Side-chain replacements in a minibinder against a glutaredoxin-like domain

The target was the glutaredoxin-like domain (DUF836) from Moraxella cuniculi.

Target sequence: MSTILSPSTRLILAQLNTNKHLLSHAHPDGTQIIAEILACFTTTHAAKTWYLLGTDGCHLCQIATQTVNQALSIITNPPTLATLDLSDSSDLLLVDMLGSSIPILIANNRLLCYPFGLMDITQIINP

Starting binder sequence: QLSIAQEINQLLERFFYMKFGKANGKKAKKARRKLRRLRKRLLRILMLARWSGMSDEEIMAMVMEELEEAAEEEDFFDDDDDD

Co-folded model of the target and the binder:
């Protein structure tokens, strides 16, 4: 019953199932939502880190990783790409809320739900 | 009231309590680590089964089967051969 996600973040994340693009653009609460999501995991990476949220056994997560790495290969001084396993979340509600939307790319205060391609990733680099 | 992930965790906490009570100390700490690994495995089952179109009822049946298998392992929580 321990929760990290605030009620306002829960309301917004609950909308992702019907609006996968809700957080693919700038959102007034985007920084807070992402900070709360990342607080559910043990993250020790430096600033300028992108996160790919998925789980083991997820075929699409492997494809998404390749796509993100392709996009990053053309960037000067690219961010580090780190992976997070949703099953490691300390807030169990996050598993239920995001489990059907993985793989999810968390980058530049955006949350990109799969499917996404090279063009979508370049849009968050150069919005 | 509870999401499926929260129901799984509640079942796991009951499972742990029935095996070891609310004990603290050396063996309880090791058993807690193994419980976290089991929780992670069950949550992955939840996510992957949902992608396969399984209902919540079918998923909970799979979770109960995994817990029954864990309960039948005599040294699951008293074992030190896991890394």
């Amino acid at each position: 019953m321990s929760t990290i996600l605030s009620p306002s973040t829960r309301l917004i994340l609950a909308q992702l199932n019907t609006n996968k693009h809700l957080l693919s653009h700038a959102h007034p609460d985007g920084t807070q939502i992402i900070a709360e999501i990342l607080a559910c995991f043990t993250t020790t990476h430096a600033a300028k880190t992108w996160y790919l949220l998925g789980t083991d056994g997820c075929h699409l997560c492997q494809i998404a990783t390749q796509t993100v790495n392709q996009a990053l290969s053309i960037i000067t001084n690219p961010p580090t790409l780190a992976t997070l396993d949703l099953s490691d979340s300390s807030d169990l509600l996050l598993v239920d809320m995001l489990g059907s939307s993985i793989p999810i790319l968390i980058a530049n205060n955006r949350l990109l739900c799969y499917p996404f391609g090279l063009m979508d990733i370049t849009q968050i680099i150069n919005p | 009231q509870l999401s499926i992930a929260q129901e799984i965790n509640q079942l796991l906490e009951r499972f742990f309590y029935m095996k070891f009570g609310k004990a603290n100390g050396k063996k309880a700490k090791k058993a807690r680590r193994k419980l976290r690994r089991l929780r992670k495995r069950l949550l992955r089952i939840l996510m992957l089964a949902r992608w396969s179109g399984m209902s919540d009822e079918e998923i909970m049946a799979m979770v109960m089967e995994e817990l029954e298998e864990a309960a039948e392992e005599e040294d699951f929580f008293d074992d030190d051969d896991d890394d």

All structures and binding outcomes described here were predicted by computation, and none was measured in a laboratory.

1. The first round made N9R in the binder's first helix, where Asn9 lay against target Leu92. The variant ranked lower than the starting design, which remained the incumbent. Arginine still touched Leu92, but binder Ala5 lost target Val95. A long, charged side chain may have suited this nonpolar patch poorly.

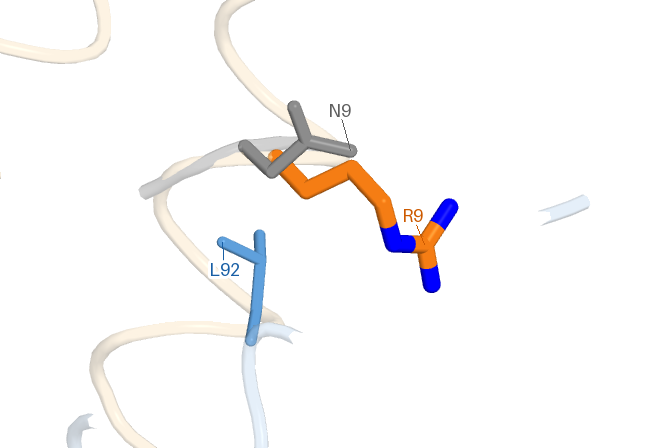
N9R beside target Leu92, with the old side chain gray, the new one orange and target residues blue. Each close-up shows one of several predicted models, with close polar atoms joined by dashes; the text follows the consensus of the predictions, so the two can differ.

2. A5Y replaced a first-helix alanine that touched target Val95 and hydrogen-bonded through its backbone to target Asp96. The design ranked far lower, and no reliable binding pose emerged. The ring was probably too large for a position so close to the target.

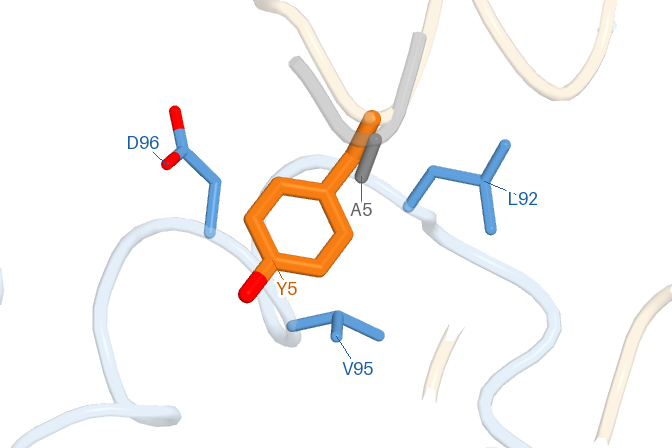
A5Y with target Leu92, Val95 and Asp96.

3. A5F changed the same alanine, while L48E replaced a second-helix leucine resting on target Gly57. Together they ranked far lower, with no dependable pose. Aromatic bulk at position 5 was a plausible cause, although the new charge at 48 could have contributed.

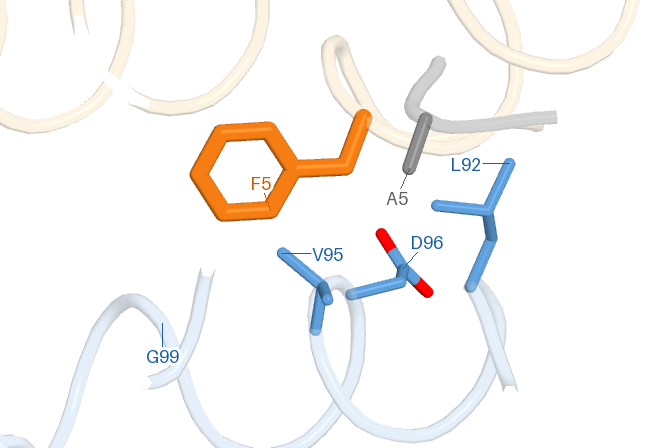
A5F with target Leu92, Val95, Asp96 and Gly99.

4. R44E accompanied L48D in the second helix. Binder Arg44 had touched target Thr55 and Asp56 and formed a salt bridge with Asp85, while binder Leu48 met target Gly57. The pair ranked lower. Glu44 hydrogen-bonded to Thr55 but sat near the negative charges of Asp56 and Asp85, and Asp48 made no lasting contact. Repulsion and lost packing were both likely, and their effects could not be separated.

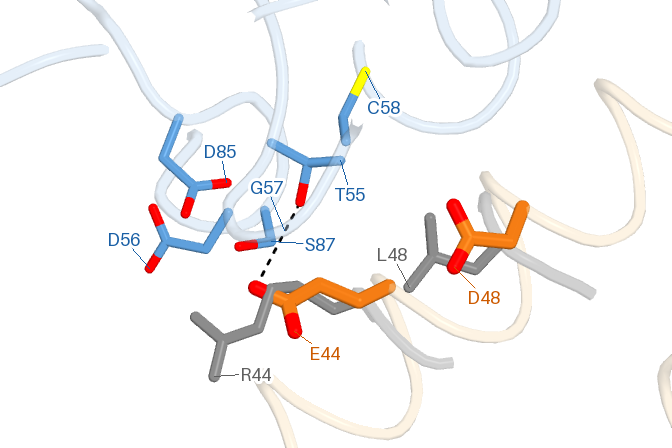
R44E and L48D with target Thr55, Asp56, Gly57, Cys58 and Asp85.

5. M47Q altered a second-helix methionine nestled among target Thr55, Leu86, Ser87, Val95 and Gly99. This replacement ranked far lower and left the pose uncertain. Glutamine approaches methionine in size, so burying its polar amide in a largely nonpolar site was the likelier problem.

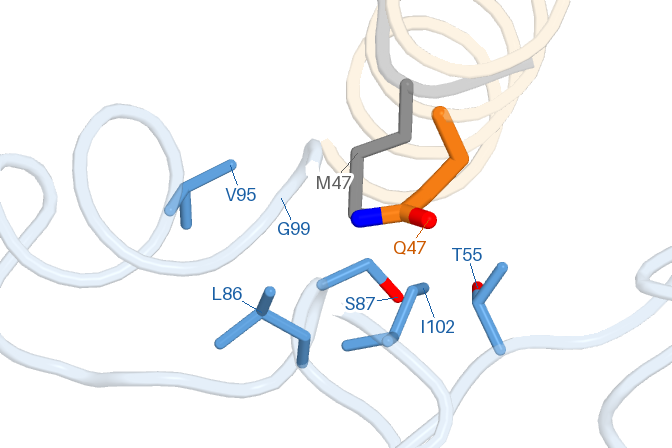
M47Q, superimposed on the incumbent's pose, with target Thr55, Leu86, Ser87 and Val95.

6. In the binder's N-terminal loop, S3D replaced a serine that touched and hydrogen-bonded to target Asp96. The result ranked lower. Aspartate placed its negative charge near Asp96, which probably outweighed a new bond from the backbone of binder Ile4 to that residue.

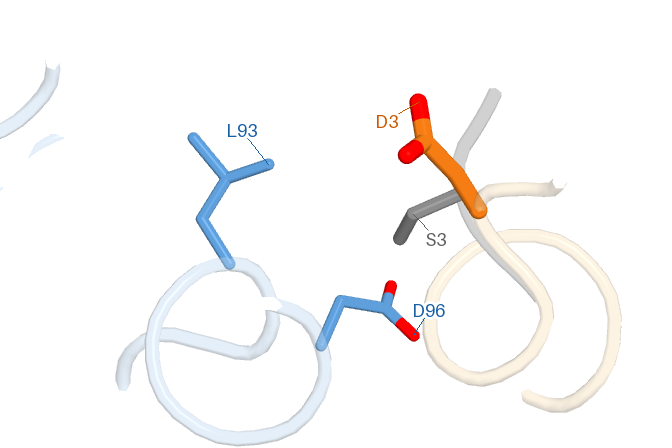
S3D with target Leu93 and Asp96.

7. M47I returned to the methionine lying between target Thr55, Leu86, Ser87, Val95 and Gly99. It ranked higher and became the incumbent. Isoleucine kept only Leu86, Ser87 and Val95, but binder Lys40 gained a salt bridge to target Asp85 and a hydrogen bond to Ser87, and binder Leu43 reached target Leu92. The compact, branched side chain may have let the helix seat better.

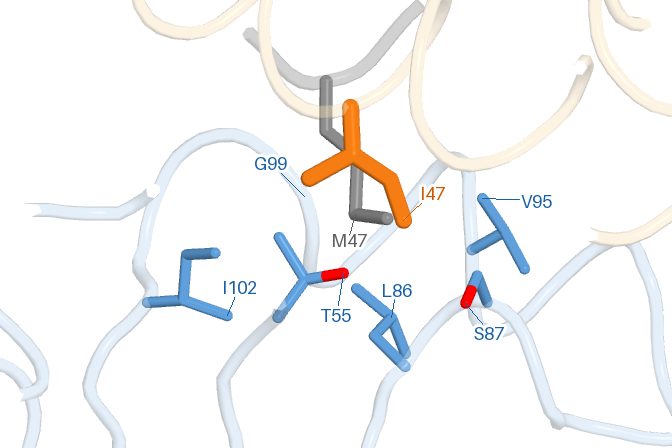
M47I with target Thr55, Leu86, Ser87, Val95, Gly99 and Ile102.

8. A5L was combined with R39M. In the incumbent, Ala5 touched target Leu92 and kept its backbone bond to Asp96, while second-helix Arg39 hydrogen-bonded to the backbone of target Ser89. The combination ranked lower. Both new side chains met Leu92, and Leu5 also touched Asp96, but both hydrogen bonds disappeared, as did the hold of binder Ser3 on Asp96. Nonpolar contact apparently did not repay these losses, though neither replacement was isolated.

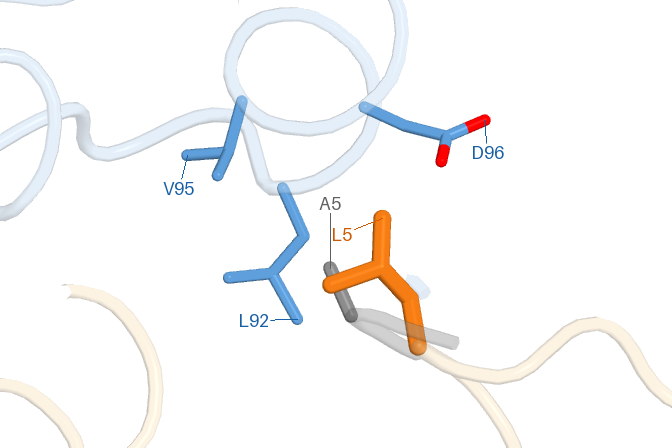
A5L with target Leu92, Val95 and Asp96.

9. I47V shortened the isoleucine that contacted target Leu86, Ser87 and Val95. The variant ranked lower. Valine retained Leu86 but met Thr55 and Ile102 in place of the others, and binder Lys40 lost its bond to target Ser87. It was probably too small to fill the site in the same way.

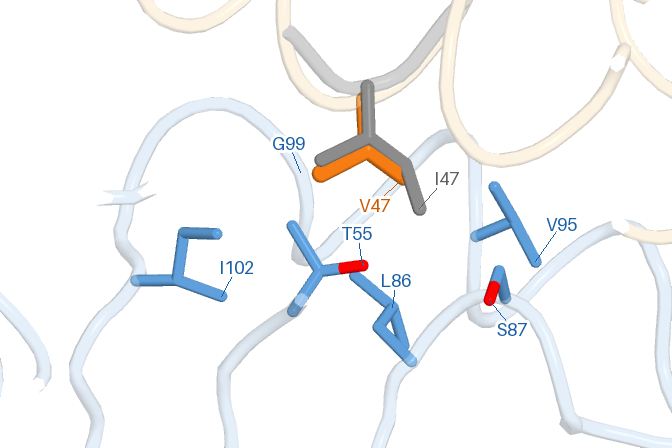
I47V with target Thr55, Leu86, Ser87, Val95 and Ile102.

10. A5Q put an amide side chain in place of the alanine adjoining target Leu92 and Asp96. It ranked lower than the incumbent. Glutamine touched Leu92, Leu93 and Asp96, yet the backbone bond was lost and binder Ser3 again left Asp96. Larger residues here seemed to push the start of the helix off its anchor.

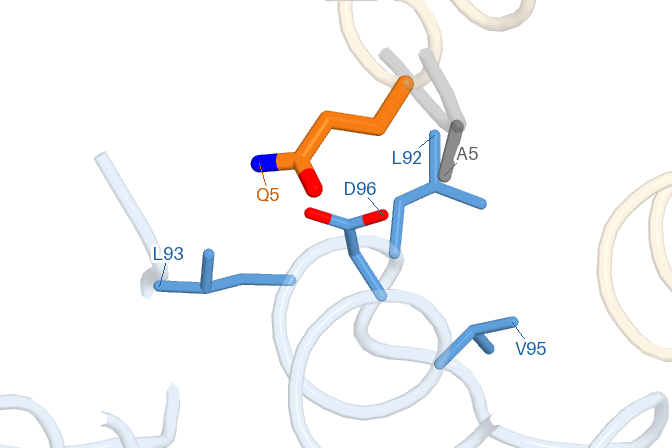
A5Q with target Leu92, Leu93, Val95 and Asp96.

11. L43Q replaced a second-helix leucine resting against target Ser87 and Leu92. The ranking was about the same, and the incumbent stayed. Glutamine kept those contacts, added Val95 and hydrogen-bonded to the backbones of Ser87 and Ser89. Binder Ser3 and Ala5 lost their bonds to target Asp96, so gains and losses may have cancelled.

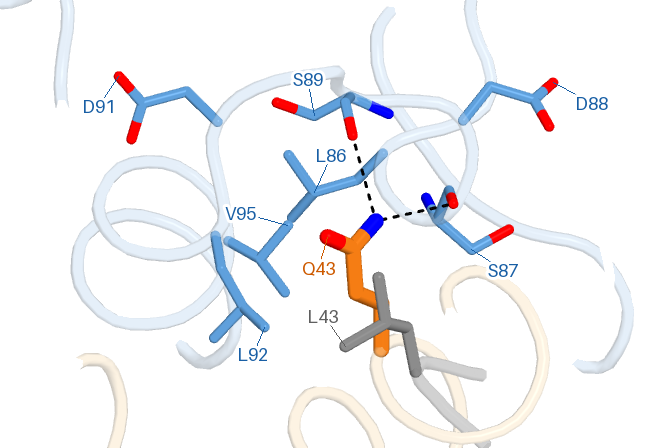
L43Q with target Ser87, Ser89, Leu92 and Val95.

12. W51M exchanged a second-helix tryptophan that touched target Cys58, Leu60 and Ser100 and hydrogen-bonded to the backbone of Ile102. The design ranked higher and took over as incumbent. Methionine lay against Cys58 and Ile102, and binder Ile47 now reached Ile102 too. A slimmer, flexible side chain may have fitted well enough to offset the lost bond.

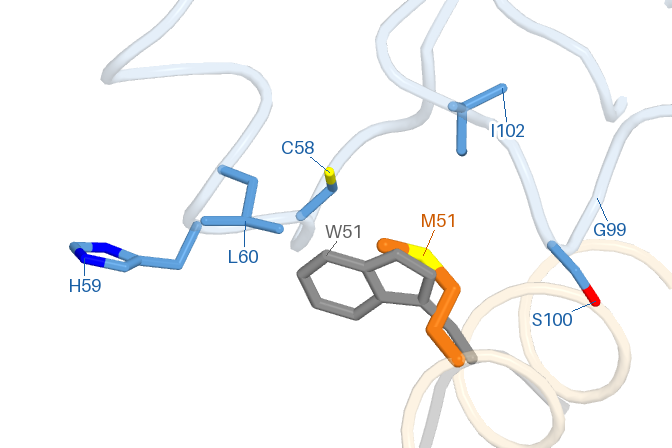
W51M with target Cys58, Leu60, Ser100 and Ile102.

13. A49G removed the methyl group of a second-helix alanine with no persistent target contact. The ranking was essentially unchanged, and the replacement was not kept. Glycine likewise stayed clear of the target, which probably explained the indifference, although binder Arg50 gained a bond to the backbone of target Asp96.

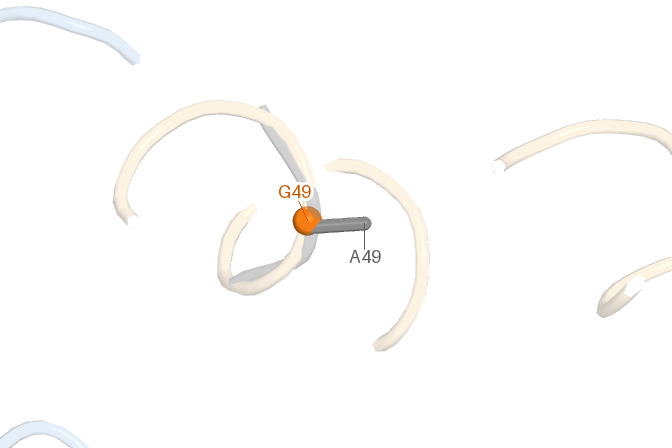
A49G, with no target residue near enough to be drawn.

14. L48Y replaced the leucine that by now covered target Thr55, Gly57 and Cys58. This variant ranked lower. Tyrosine kept Thr55 and bonded to the Asp56 backbone, but gave up Gly57 and Cys58. Binder Met51 also lost target Cys58, and binder Lys40 its bridge to target Asp85. The rigid ring seemed a poorer match for this loop.

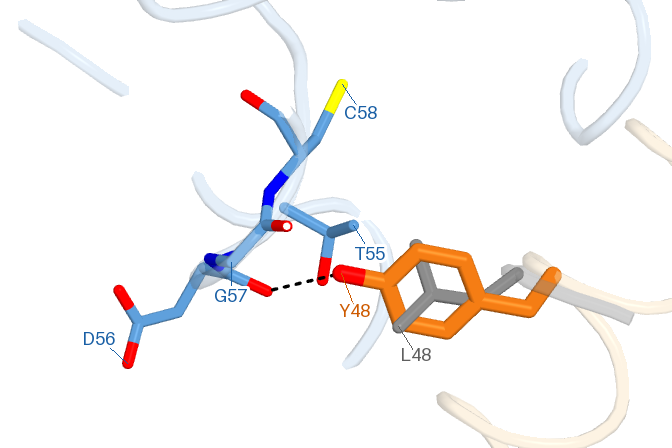
L48Y with target Thr55, Asp56, Gly57 and Cys58.

15. N9M and R44K were made together. Binder Asn9 had touched target Leu92, while binder Arg44 bonded to target Thr55, touched Asp56 and paired with Asp85. The design ranked about level with the incumbent and was set aside. Met9 still met Leu92, and Lys44 formed its salt bridge with Asp56 instead. Positive charge may have mattered more than which aspartate received it.

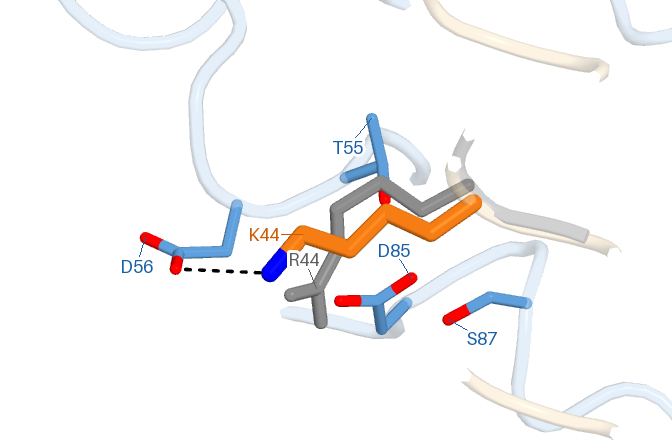
R44K with target Thr55, Asp56 and Asp85.

16. A5S was paired with D79S, altering the alanine beside target Leu92 and Asp96 and a binder tail residue without stable target contact. The ranking barely moved, so neither was retained. Ser5 preserved the alanine's contacts and added hydrogen bonds to Asp96 and the Leu92 backbone, while Ser79 remained unengaged. Serine was apparently small enough to fit, but its bonds brought no evident benefit.

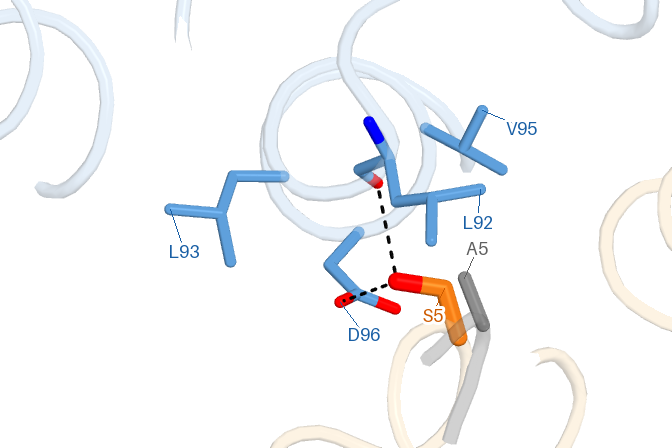
A5S with target Leu92, Leu93, Val95 and Asp96.

17. S3T and I4L changed the serine bonded to target Asp96 and the neighboring isoleucine that only grazed it. The pair ranked higher, giving a new incumbent. Thr3 kept the hydrogen bond, Leu4 remained marginal, and binder Ala5 regained target Val95. These small shifts did not clearly explain the gain, and neither replacement could be credited alone.

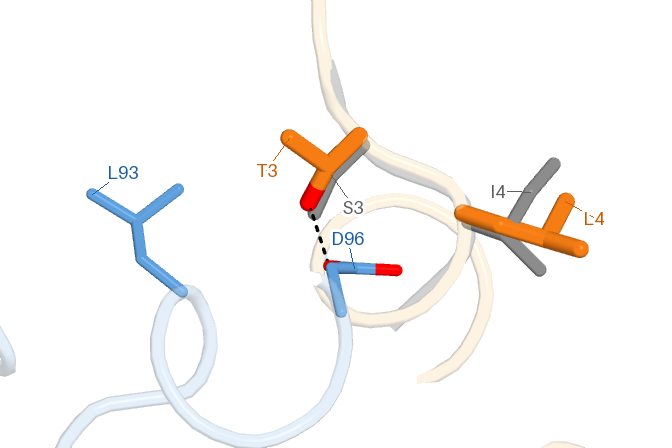
S3T and I4L with target Leu93 and Asp96.

18. Q1N, at the binder's free N terminus, accompanied A5S, where alanine now touched target Leu92 and Val95 and bonded to Asp96. The variant ranked about the same and was not adopted. Asn1 made no sustained contact. Ser5 again added bonds to Leu92 and Asp96 but lost Val95, and binder Lys40 lost its bond to target Ser87, suggesting an even trade.

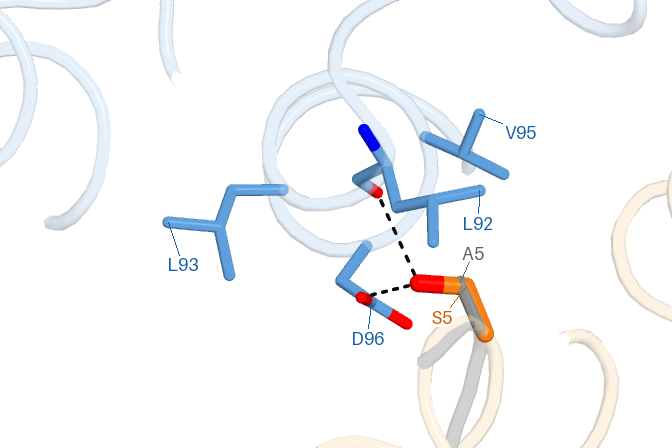
A5S with target Leu92, Leu93, Val95 and Asp96.

19. L48A trimmed the leucine lying over target Thr55, Gly57 and Cys58. It ranked far lower. Alanine held none of these contacts, and binder Lys40 lost its bond to target Ser87. A new salt bridge from binder Arg44 to target Asp56 apparently could not compensate for uncovering the loop.

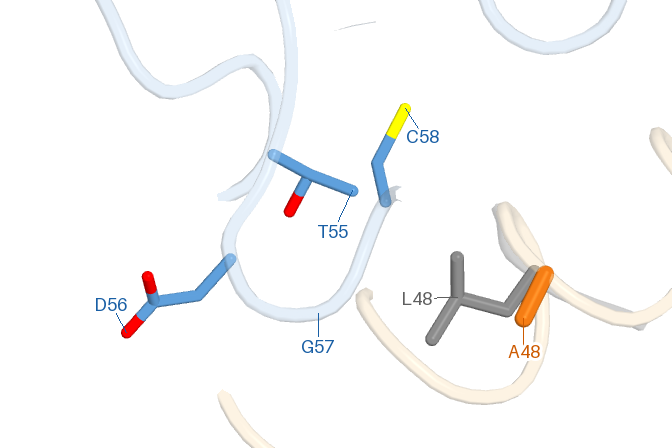
L48A with target Thr55, Asp56, Gly57 and Cys58.

The best design came from round 17 and carried S3T, I4L, M47I and W51M. It ranked far higher than the starting design, and its interface was predicted with confidence.

Final binder sequence: QLTLAQEINQLLERFFYMKFGKANGKKAKKARRKLRRLRKRLLRILILARMSGMSDEEIMAMVMEELEEAAEEEDFFDDDDDD

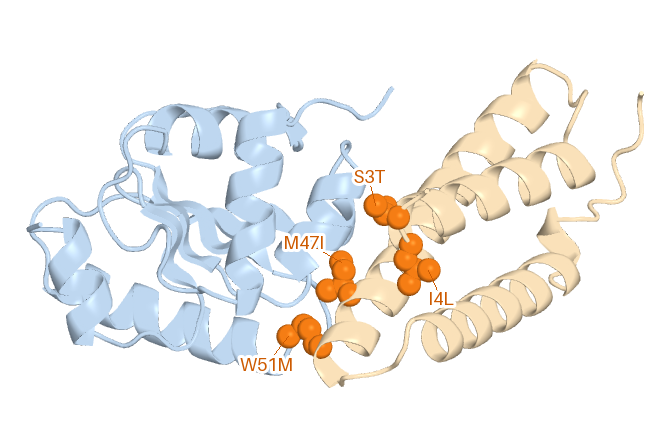
The final complex, with the target pale blue, the binder pale orange and side chains differing from the start as orange spheres.

The predictions favored medium-sized nonpolar side chains on the binder's second helix: isoleucine at 47 against target Leu86, Ser87, Val95 and Ile102, leucine at 48 over Thr55, Gly57 and Cys58, and methionine at 51 against Cys58 and Ile102. Position 43 accepted leucine or glutamine. Around this core, the favored designs met the target's aspartates with positive charge, pairing binder Lys40, Arg44 and Arg50 with target Asp85, Asp88 and Asp96. Near the binder's N terminus, they had serine or threonine at 3 and a small residue at 5, both bonding to target Asp96.

The predictions disfavored acidic residues facing the aspartates, anything bulkier than serine tried at 5, arginine at 9, glutamine or valine at 47, and alanine or tyrosine at 48.